A binder to this Bacillota protein-arginine (tyrosine) phosphatase faces a chemically mixed site. Its loops and helices set hydrophobic side chains, which favor burial, beside acidic groups and exposed backbone, which need polar partners when water is displaced.

Target sequence: MNILFVCTGNTCRSPMAQALLEEVAKEKGLDIKVKSAGIFALDGQEASKNAIEVLKSEGIDLRDHRARIIYRDLLEEADLILTMGISHKRVLLSKFDFIQGKIYTLKEYAYGKEEDIDDPFGGDIQAYDKAKVEIKEALKEMVKQWK

Starting nanobody: QVQLVESGGGLVQPGGSLRLSCAASGFSFKTERYYKMGWFRQAPGQGLEAVAAINSNDGRTYYADSVKGRFTISRDNSKNTLYLQMNSLRAEDTAVYYCAAALLRRGRIRTWVFYWGQGTLVTVSS

Predicted structure:
């Protein structure tokens, strides 16, 4: 099962979501592959310093993350596309017809409510921690439903 | 009321050059704190492809592998205009080219809002 997380820059929310789900999959022995990308990502850019810092408390080293711009093959190979916000979902649907039926916001997929994960970009470590917690809780609910 | 207006498309022979312009209004490159801009293209019968992008805060750029070394994205803050210089054009570069912007808006939550131009047709044919 191939899962793709999408945000704007692929330096804040979607790298955290990818890494957190990868950790859960390892712990629970789930057969999933996880990737992340951004609609306006700069290929090869590192995750934000605050994203790296807050993931340390989870035992996750995010320093190896390299940002990836979204492209058609990523969308095609994904079985499930999870966007950090509504605006990402709308943009992708407006440009790629074939992803209908496999794209949701993360909160929509986890809770049935089409909502955003608040973007910590430009914020302090507390904003990143809040985003991390929101993502982690949504992922926990999502994985619970897979059992 | 953000608007993006592209110009500079047209018919060009293989190996030729074109320069696309995107005049932005409704926000200022000088004063907008967080924005991204870029060029996307769509060839007939194909999906949208990101071509090049630039980040407001550090000026870093992205280029698709298919255009690296041939295309250059740039901006002129005094004219509020984004550019795409296209050199060594090939038939596979034929597409409608769209200027796009993502602006960070703050309300009850922070969200990116995406704006698109109308597109400009580039045809590379002998």
């Amino acid at each position: 099962m191939n899962i793709l997380f999408v945000c704007t820059g692929n330096t804040c929310r979607s790298p955290m979501a990818q890494a957190l789900l990868e950790e859960v999959a390892k712990e629970k022995g789930l057969d999933i592959k996880v990737k992340s990308a951004g609609i306006f990502a700069l290929d090869g850019q590192e995750a934000s310093k605050n994203a790296i810092e807050v993931l340390k408390s989870e035992g996750i080293d995010l320093r190896d993350h390299r940002a990836r711009i979204i492209y058609r093959d990523l969308l095609e190979e994904a079985d499930l596309i999870l966007t950090m916000g509504i605006s990402h979902k709308r943009v992708l649907l407006s440009k790629f017809d074939f992803i209908q039926g496999k794209i949701y916001t993360l909160k929509e997929y986890a809770y049935g409510k089409e909502e955003d994960i608040d973007d910590p970009f430009g914020g302090d470590i507390q904003a990143y921690d809040k985003a991390k917690v929101e993502i982690k809780e949504a992922l926990k609910e999502m994985v619970k439903q897979w059992k | 009321q953000v608007q993006l207006v592209e110009s500079g498309g047209g018919l060009v022979q293989p190996g030729g050059s074109l320069r696309l312009s995107c005049a932005a209004s409704g926000f200022s490159f000088k004063t907008e704190r967080y924005y991204k801009m870029g060029w996307f293209r769509q060839a007939p019968g194909q999906g949208l492809e990101a071509v090049a992008a630039i980040n407001s805060n550090d000026g870093r750029t992205y280029y698709a592998d298919s255009v690296k070394g041939r295309f250059t994205i740039s901006r002129d803050n005094s004219k509020n205009t984004l550019y795409l210089q296209m050199n060594s054009l090939r038939a596979e570069d034929t597409a409608v080219y769209y200027c796009a912007a993502a602006l960070l808006r703050r309300g009850r939550i922070r969200t990116w809002v995406f704006y698109w131009g109308q597109g400009t047709l580039v045809t590379v044919s002998s």

All structures and outcomes here were computed, and none was confirmed by experiment. Numbering runs sequentially along each chain rather than by an antibody scheme. Mutations were always in the binder, and each round was compared with the parent, the best design up to that point.

## Round 1

R60Q/T111K/F114T changed CDR2 and CDR3. R60 had touched target L42, T111 had hydrogen-bonded to target D116, and F114 had nestled among target I39, F40, S87, H88 and V91. Relative to the parent, the mutations greatly weakened the predicted association. No reliable pose emerged. Losing the ring from a largely hydrophobic pocket was a plausible cause, though not an isolated one.

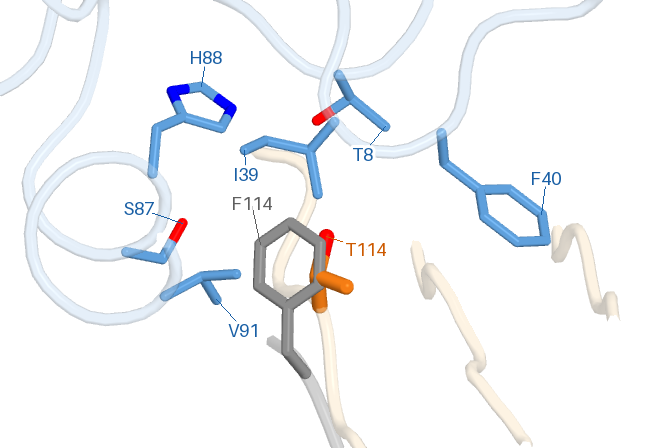
F114T is shown with the old side chain in gray, the new in orange, and target residues including I39, F40 and H88 in blue. These views use one predicted model apiece and draw its polar contacts as dashes; the description keeps to bonds found in a majority of the models.

## Round 2

A53L enlarged a CDR2 residue resting on target F40. The outcome for predicted binding was an improvement, and the mutation was kept. Leucine reached both target F40 and L42, probably filling hydrophobic space that a methyl group had left open.

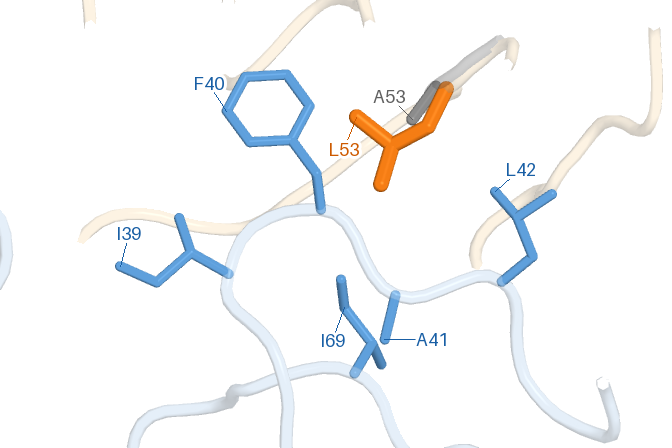
A53L is shown beside target F40 and L42.

## Round 3

R60Y replaced an arginine that, in the new parent, touched target Q45 and formed a salt bridge with target E46. The effect on modelled binding was detrimental. Tyrosine lay against target L42 instead, which apparently did not repay the loss of those polar partners.

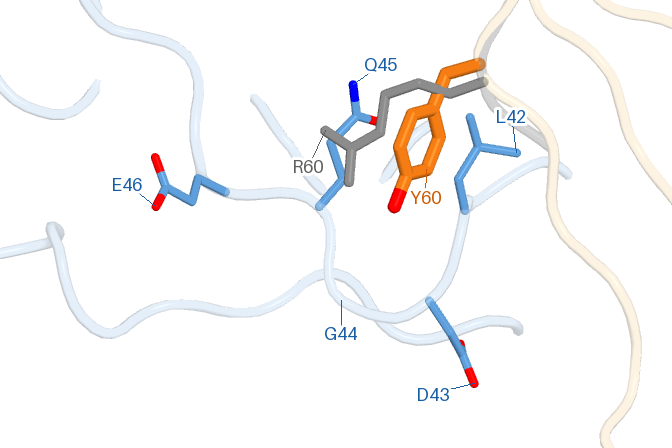
R60Y is shown near target L42, Q45 and E46.

## Round 4

In E32Y/A101I/I109V, CDR1 residue E32 had lacked a stable contact, while in CDR3, A101 had grazed target F40 and I109 had touched target D116 and D118. The set strengthened the predicted association and was carried forward. Y32 and I101 gained no contacts, and V109 kept only target D118, so the contacts did not explain the gain.

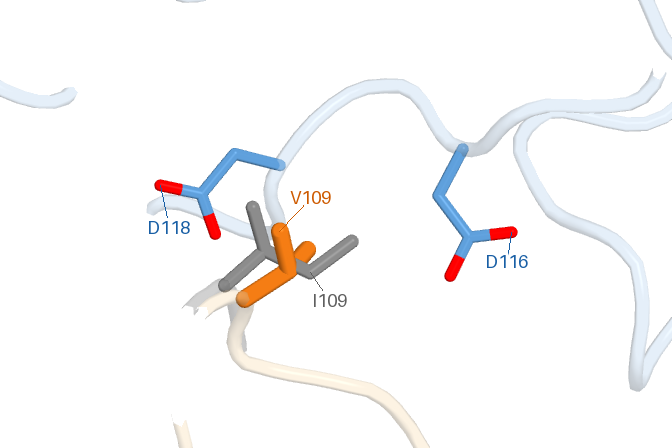
I109V is shown beside target D116 and D118.

## Round 5

Y34F/K36R/N55I altered CDR1 and CDR2, where Y34 had rested on target F121 and G122, K36 on target T8 and F40, and N55 on target L42. The result was a decline in computed binding. F34 and I55 kept their partners, while R36 lost target T8 and hydrogen-bonded to the backbone of target F40. Disturbance of CDR3 may have contributed: R110 lost its backbone bond to target D119, and W112 its contact with target F121.

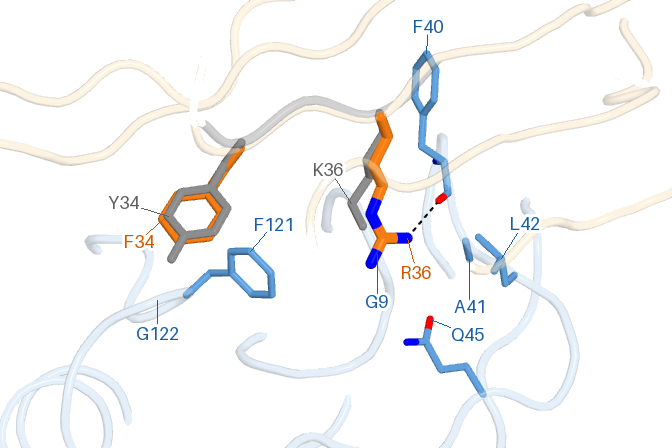
K36R and Y34F are shown with target F40, F121 and G122.

## Round 6

R33K/K36Y/V113S changed the lysine lying against target T8 and F40, plus two residues without lasting contacts. The effect on predicted binding was favorable, and all three were retained. Only Y36 engaged the target, again at T8 and F40. An aromatic ring may have suited that surface better than a charged chain, although K36Y was never tested alone.

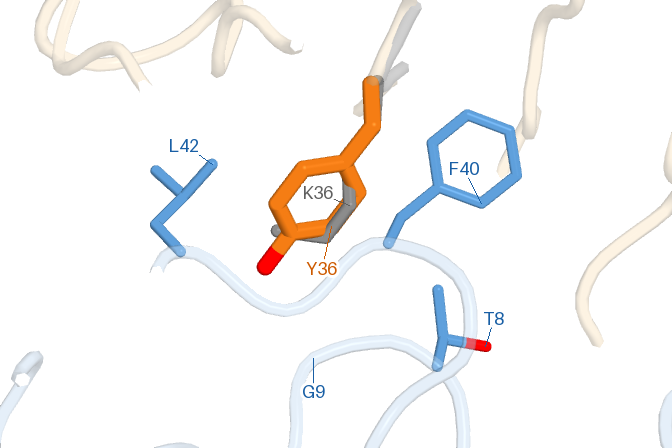
K36Y is shown against target T8 and F40.

## Round 7

Y36I/L53A/D58G shrank three side chains. Y36 had contacted target T8 and F40, L53 had spanned target F40 and L42, and D58 had brushed target Q45. The modelled association weakened sharply. I36 kept only target F40, A53 scarcely reached its partners, G58 had none, and T111 lost its bond to target D116. Thinner packing around target F40 was a likely cause.

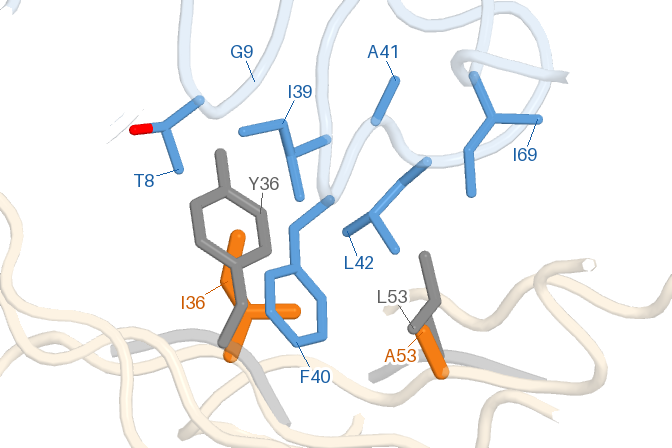
Y36I and L53A are shown with target T8, F40 and L42.

## Round 8

D58R/Y62R/F114T replaced D58, at the edge of target Q45, and two rings: Y62, lying across target L42, D43 and I69, and F114, whose pocket now included target T8. The outcome was a steep decline in predicted binding, with no dependable pose. Removing either ring from its partly hydrophobic seat could have been responsible.

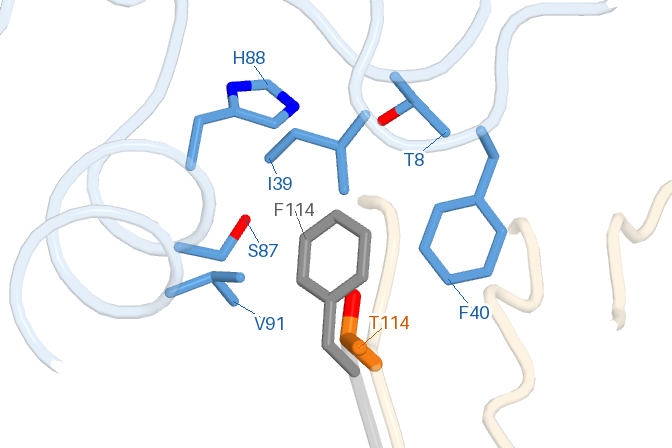
F114T is shown among target T8, I39, F40, S87, H88 and V91.

## Round 9

A100K/R110V/F114E fell within CDR3. A100 had touched target F40, R110 had hydrogen-bonded to target D118, D119 and F121, and F114 had occupied its pocket. The effect on computed binding was severely detrimental. The binder could not be placed with confidence, perhaps because two new charges faced the hydrophobic surface around target F40.

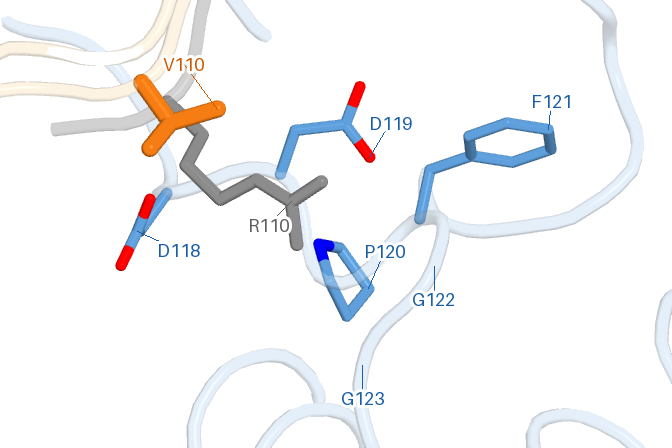
R110V, laid onto the parent's pose, is shown beside target D118, D119 and F121.

## Round 10

R106T changed a CDR3 residue with no persistent target contact. It left the predicted association about the same, and the parent stayed. Threonine found no partner either, suggesting that this side chain mattered little to the interface.

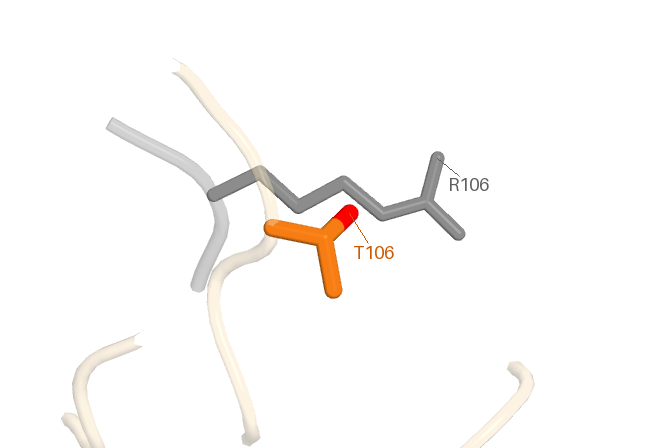
R106T is shown with no target residue close enough to draw.

## Round 11

Y36F/L53Q/R60V changed Y36 on target T8 and F40, L53 on target F40 and L42, and R60, by now on target L42 and Q45. The result was a large decline in modelled binding. F36 traded target T8 for F121, V60 disengaged, and T111 lost its bond to target D116. Q53 hydrogen-bonded to the backbone of target F40 but gave up target L42. That new bond apparently could not offset the combined losses.

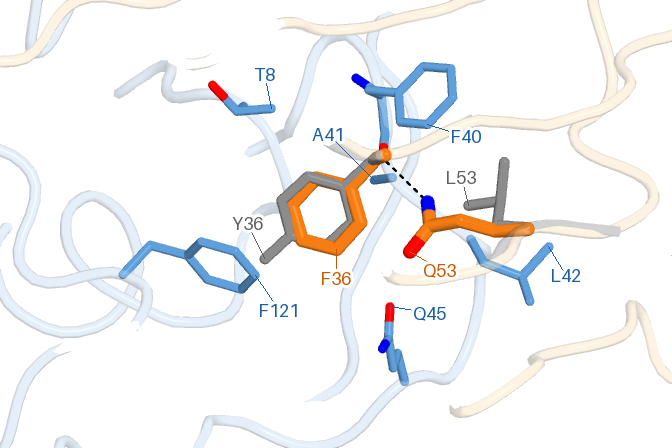
L53Q and Y36F are shown near target T8, F40, L42 and F121, with the parent laid onto the new pose.

## Round 12

Y34R/I101L/F114R replaced Y34 on target F121 and G122, I101 at the fringe of target F40, and the pocket-filling F114. The effect on predicted binding was strongly detrimental, and no credible pose remained. Arginine at 114 probably fitted the hydrophobic pocket poorly, though its share could not be separated.

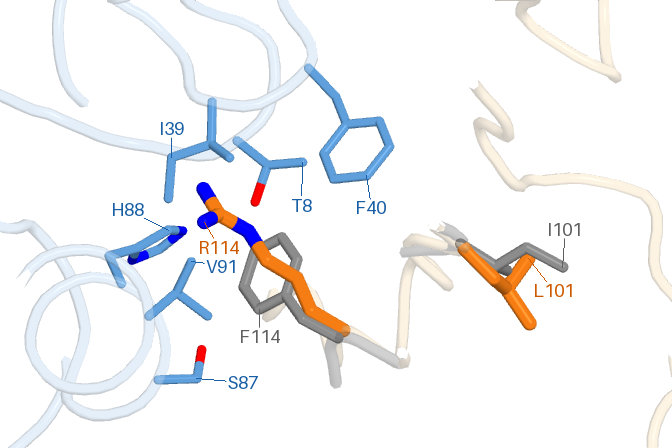
F114R and I101L, laid onto the parent's pose, are shown with target I39, F40, H88 and V91.

## Round 13

In Y34G/I101A/L104M, Y34 had covered target F121 and G122, I101 had skimmed target F40, and CDR3 residue L104 had touched target F121. Relative to the parent, the computed association weakened. A101 stayed marginal and M104 added target D119, but G34 held no contact and R110 lost its backbone bond to target D119. Reduced cover over target F121 may have been the cost.

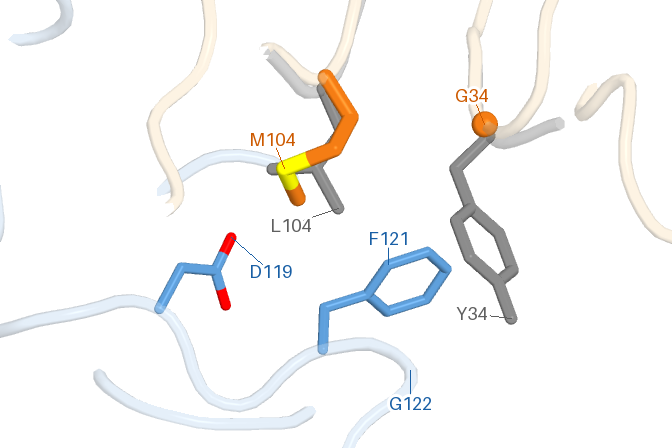
L104M and Y34G are shown with target D119, F121 and G122.

## Round 14

Y34R/L53K/V109Y replaced Y34 on target F121 and G122, L53 on target F40 and L42, and V109 on target D118. The outcome for predicted binding was a decline. R34 hydrogen-bonded to the backbone of target F121, and K53 to target Q45 and the backbone of target F40, while Y109 lost contact. Packing also shifted, with Y36 leaving target T8 and framework L48 moving from target K95 to I69. The new bonds may not have paid for placing charges against hydrophobic residues.

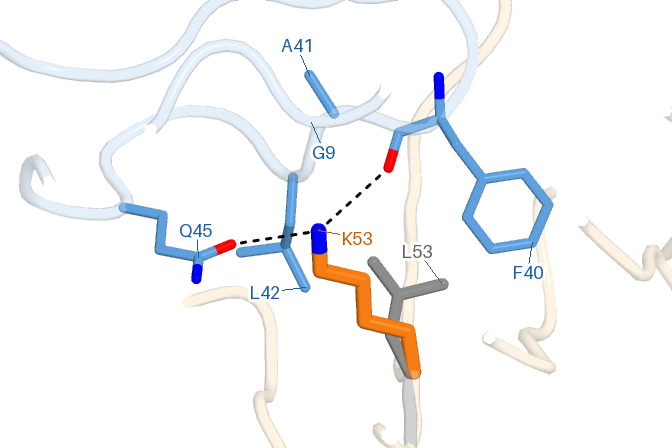
L53K is shown near target F40, L42 and Q45, with the parent laid onto the new pose.

## Round 15

Y34G/L53A/V109L revisited the same three residues, which in the parent met target F121 and G122, F40 and L42, and D118, respectively. The effect on modelled binding was highly detrimental. L109 kept target D118, but G34 and A53 made only glancing contacts, A100 left target F40, and T111 lost its bond to target D116. Stripping bulk from two hydrophobic patches at once was the likely reason.

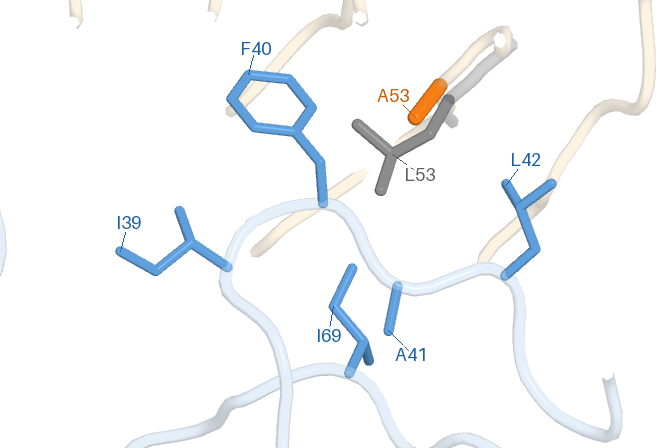
L53A is shown beside target F40 and L42.

## Round 16

R60P/T61S/Y62F altered CDR2, where R60 had touched target L42 and Q45, T61 had grazed target L42, and Y62 had covered target L42, D43 and I69. The predicted association was essentially unchanged, and the parent stayed. P60 only brushed target L42 and S61 had no stable partner, but F62 kept the tyrosine's contacts, suggesting that the hydroxyl was dispensable. F114 lost target I39 and T111 its bond to target D116, so that bond's loss alone probably did not explain earlier declines.

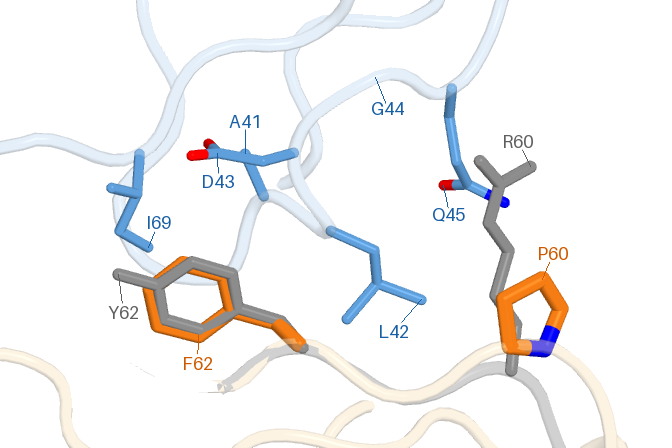
Y62F and R60P are shown with target L42, D43, Q45 and I69.

## What the predictions favored

The best design came from round 6 and carried E32Y/R33K/K36Y/A53L/A101I/I109V/V113S. Its predicted binding was far better than the starting design's, and its interface was modelled with moderate confidence.

Final sequence: QVQLVESGGGLVQPGGSLRLSCAASGFSFKTYKYYYMGWFRQAPGQGLEAVALINSNDGRTYYADSVKGRFTISRDNSKNTLYLQMNSLRAEDTAVYYCAIALLRRGRVRTWSFYWGQGTLVTVSS

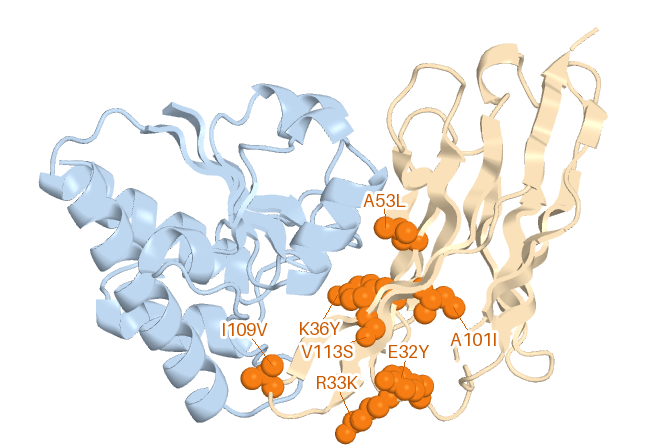
The final complex is shown with the target in pale blue, the binder in pale orange and the mutated side chains as orange spheres.

The predictions favored enclosing target F40 and L42 in uncharged, largely hydrophobic side chains. Leucine at binder position 53 was the only gain isolated to one mutation. Evidence from combined mutations also supported tyrosine at 36, an aromatic ring at 62 and phenylalanine at 114, since every variant lacking F114 lost a reliable pose. Binder A100, A102 and framework F40 completed the enclosure.

Along the target loop from D116 to G122, the favored design laid binder Y34 and L104 over target F121, while binder R110, T111 and W112 supplied hydrogen bonds. Binder position 106 tolerated threonine, whereas tolerance at 60 seemed to depend on the substitution and the parent.

The predictions argued against polar or charged residues at 53 and 114, and against shrinking 34 or 53 to the smallest side chains. Variants that gained hydrogen bonds to the target backbone while giving up packing consistently fared worse.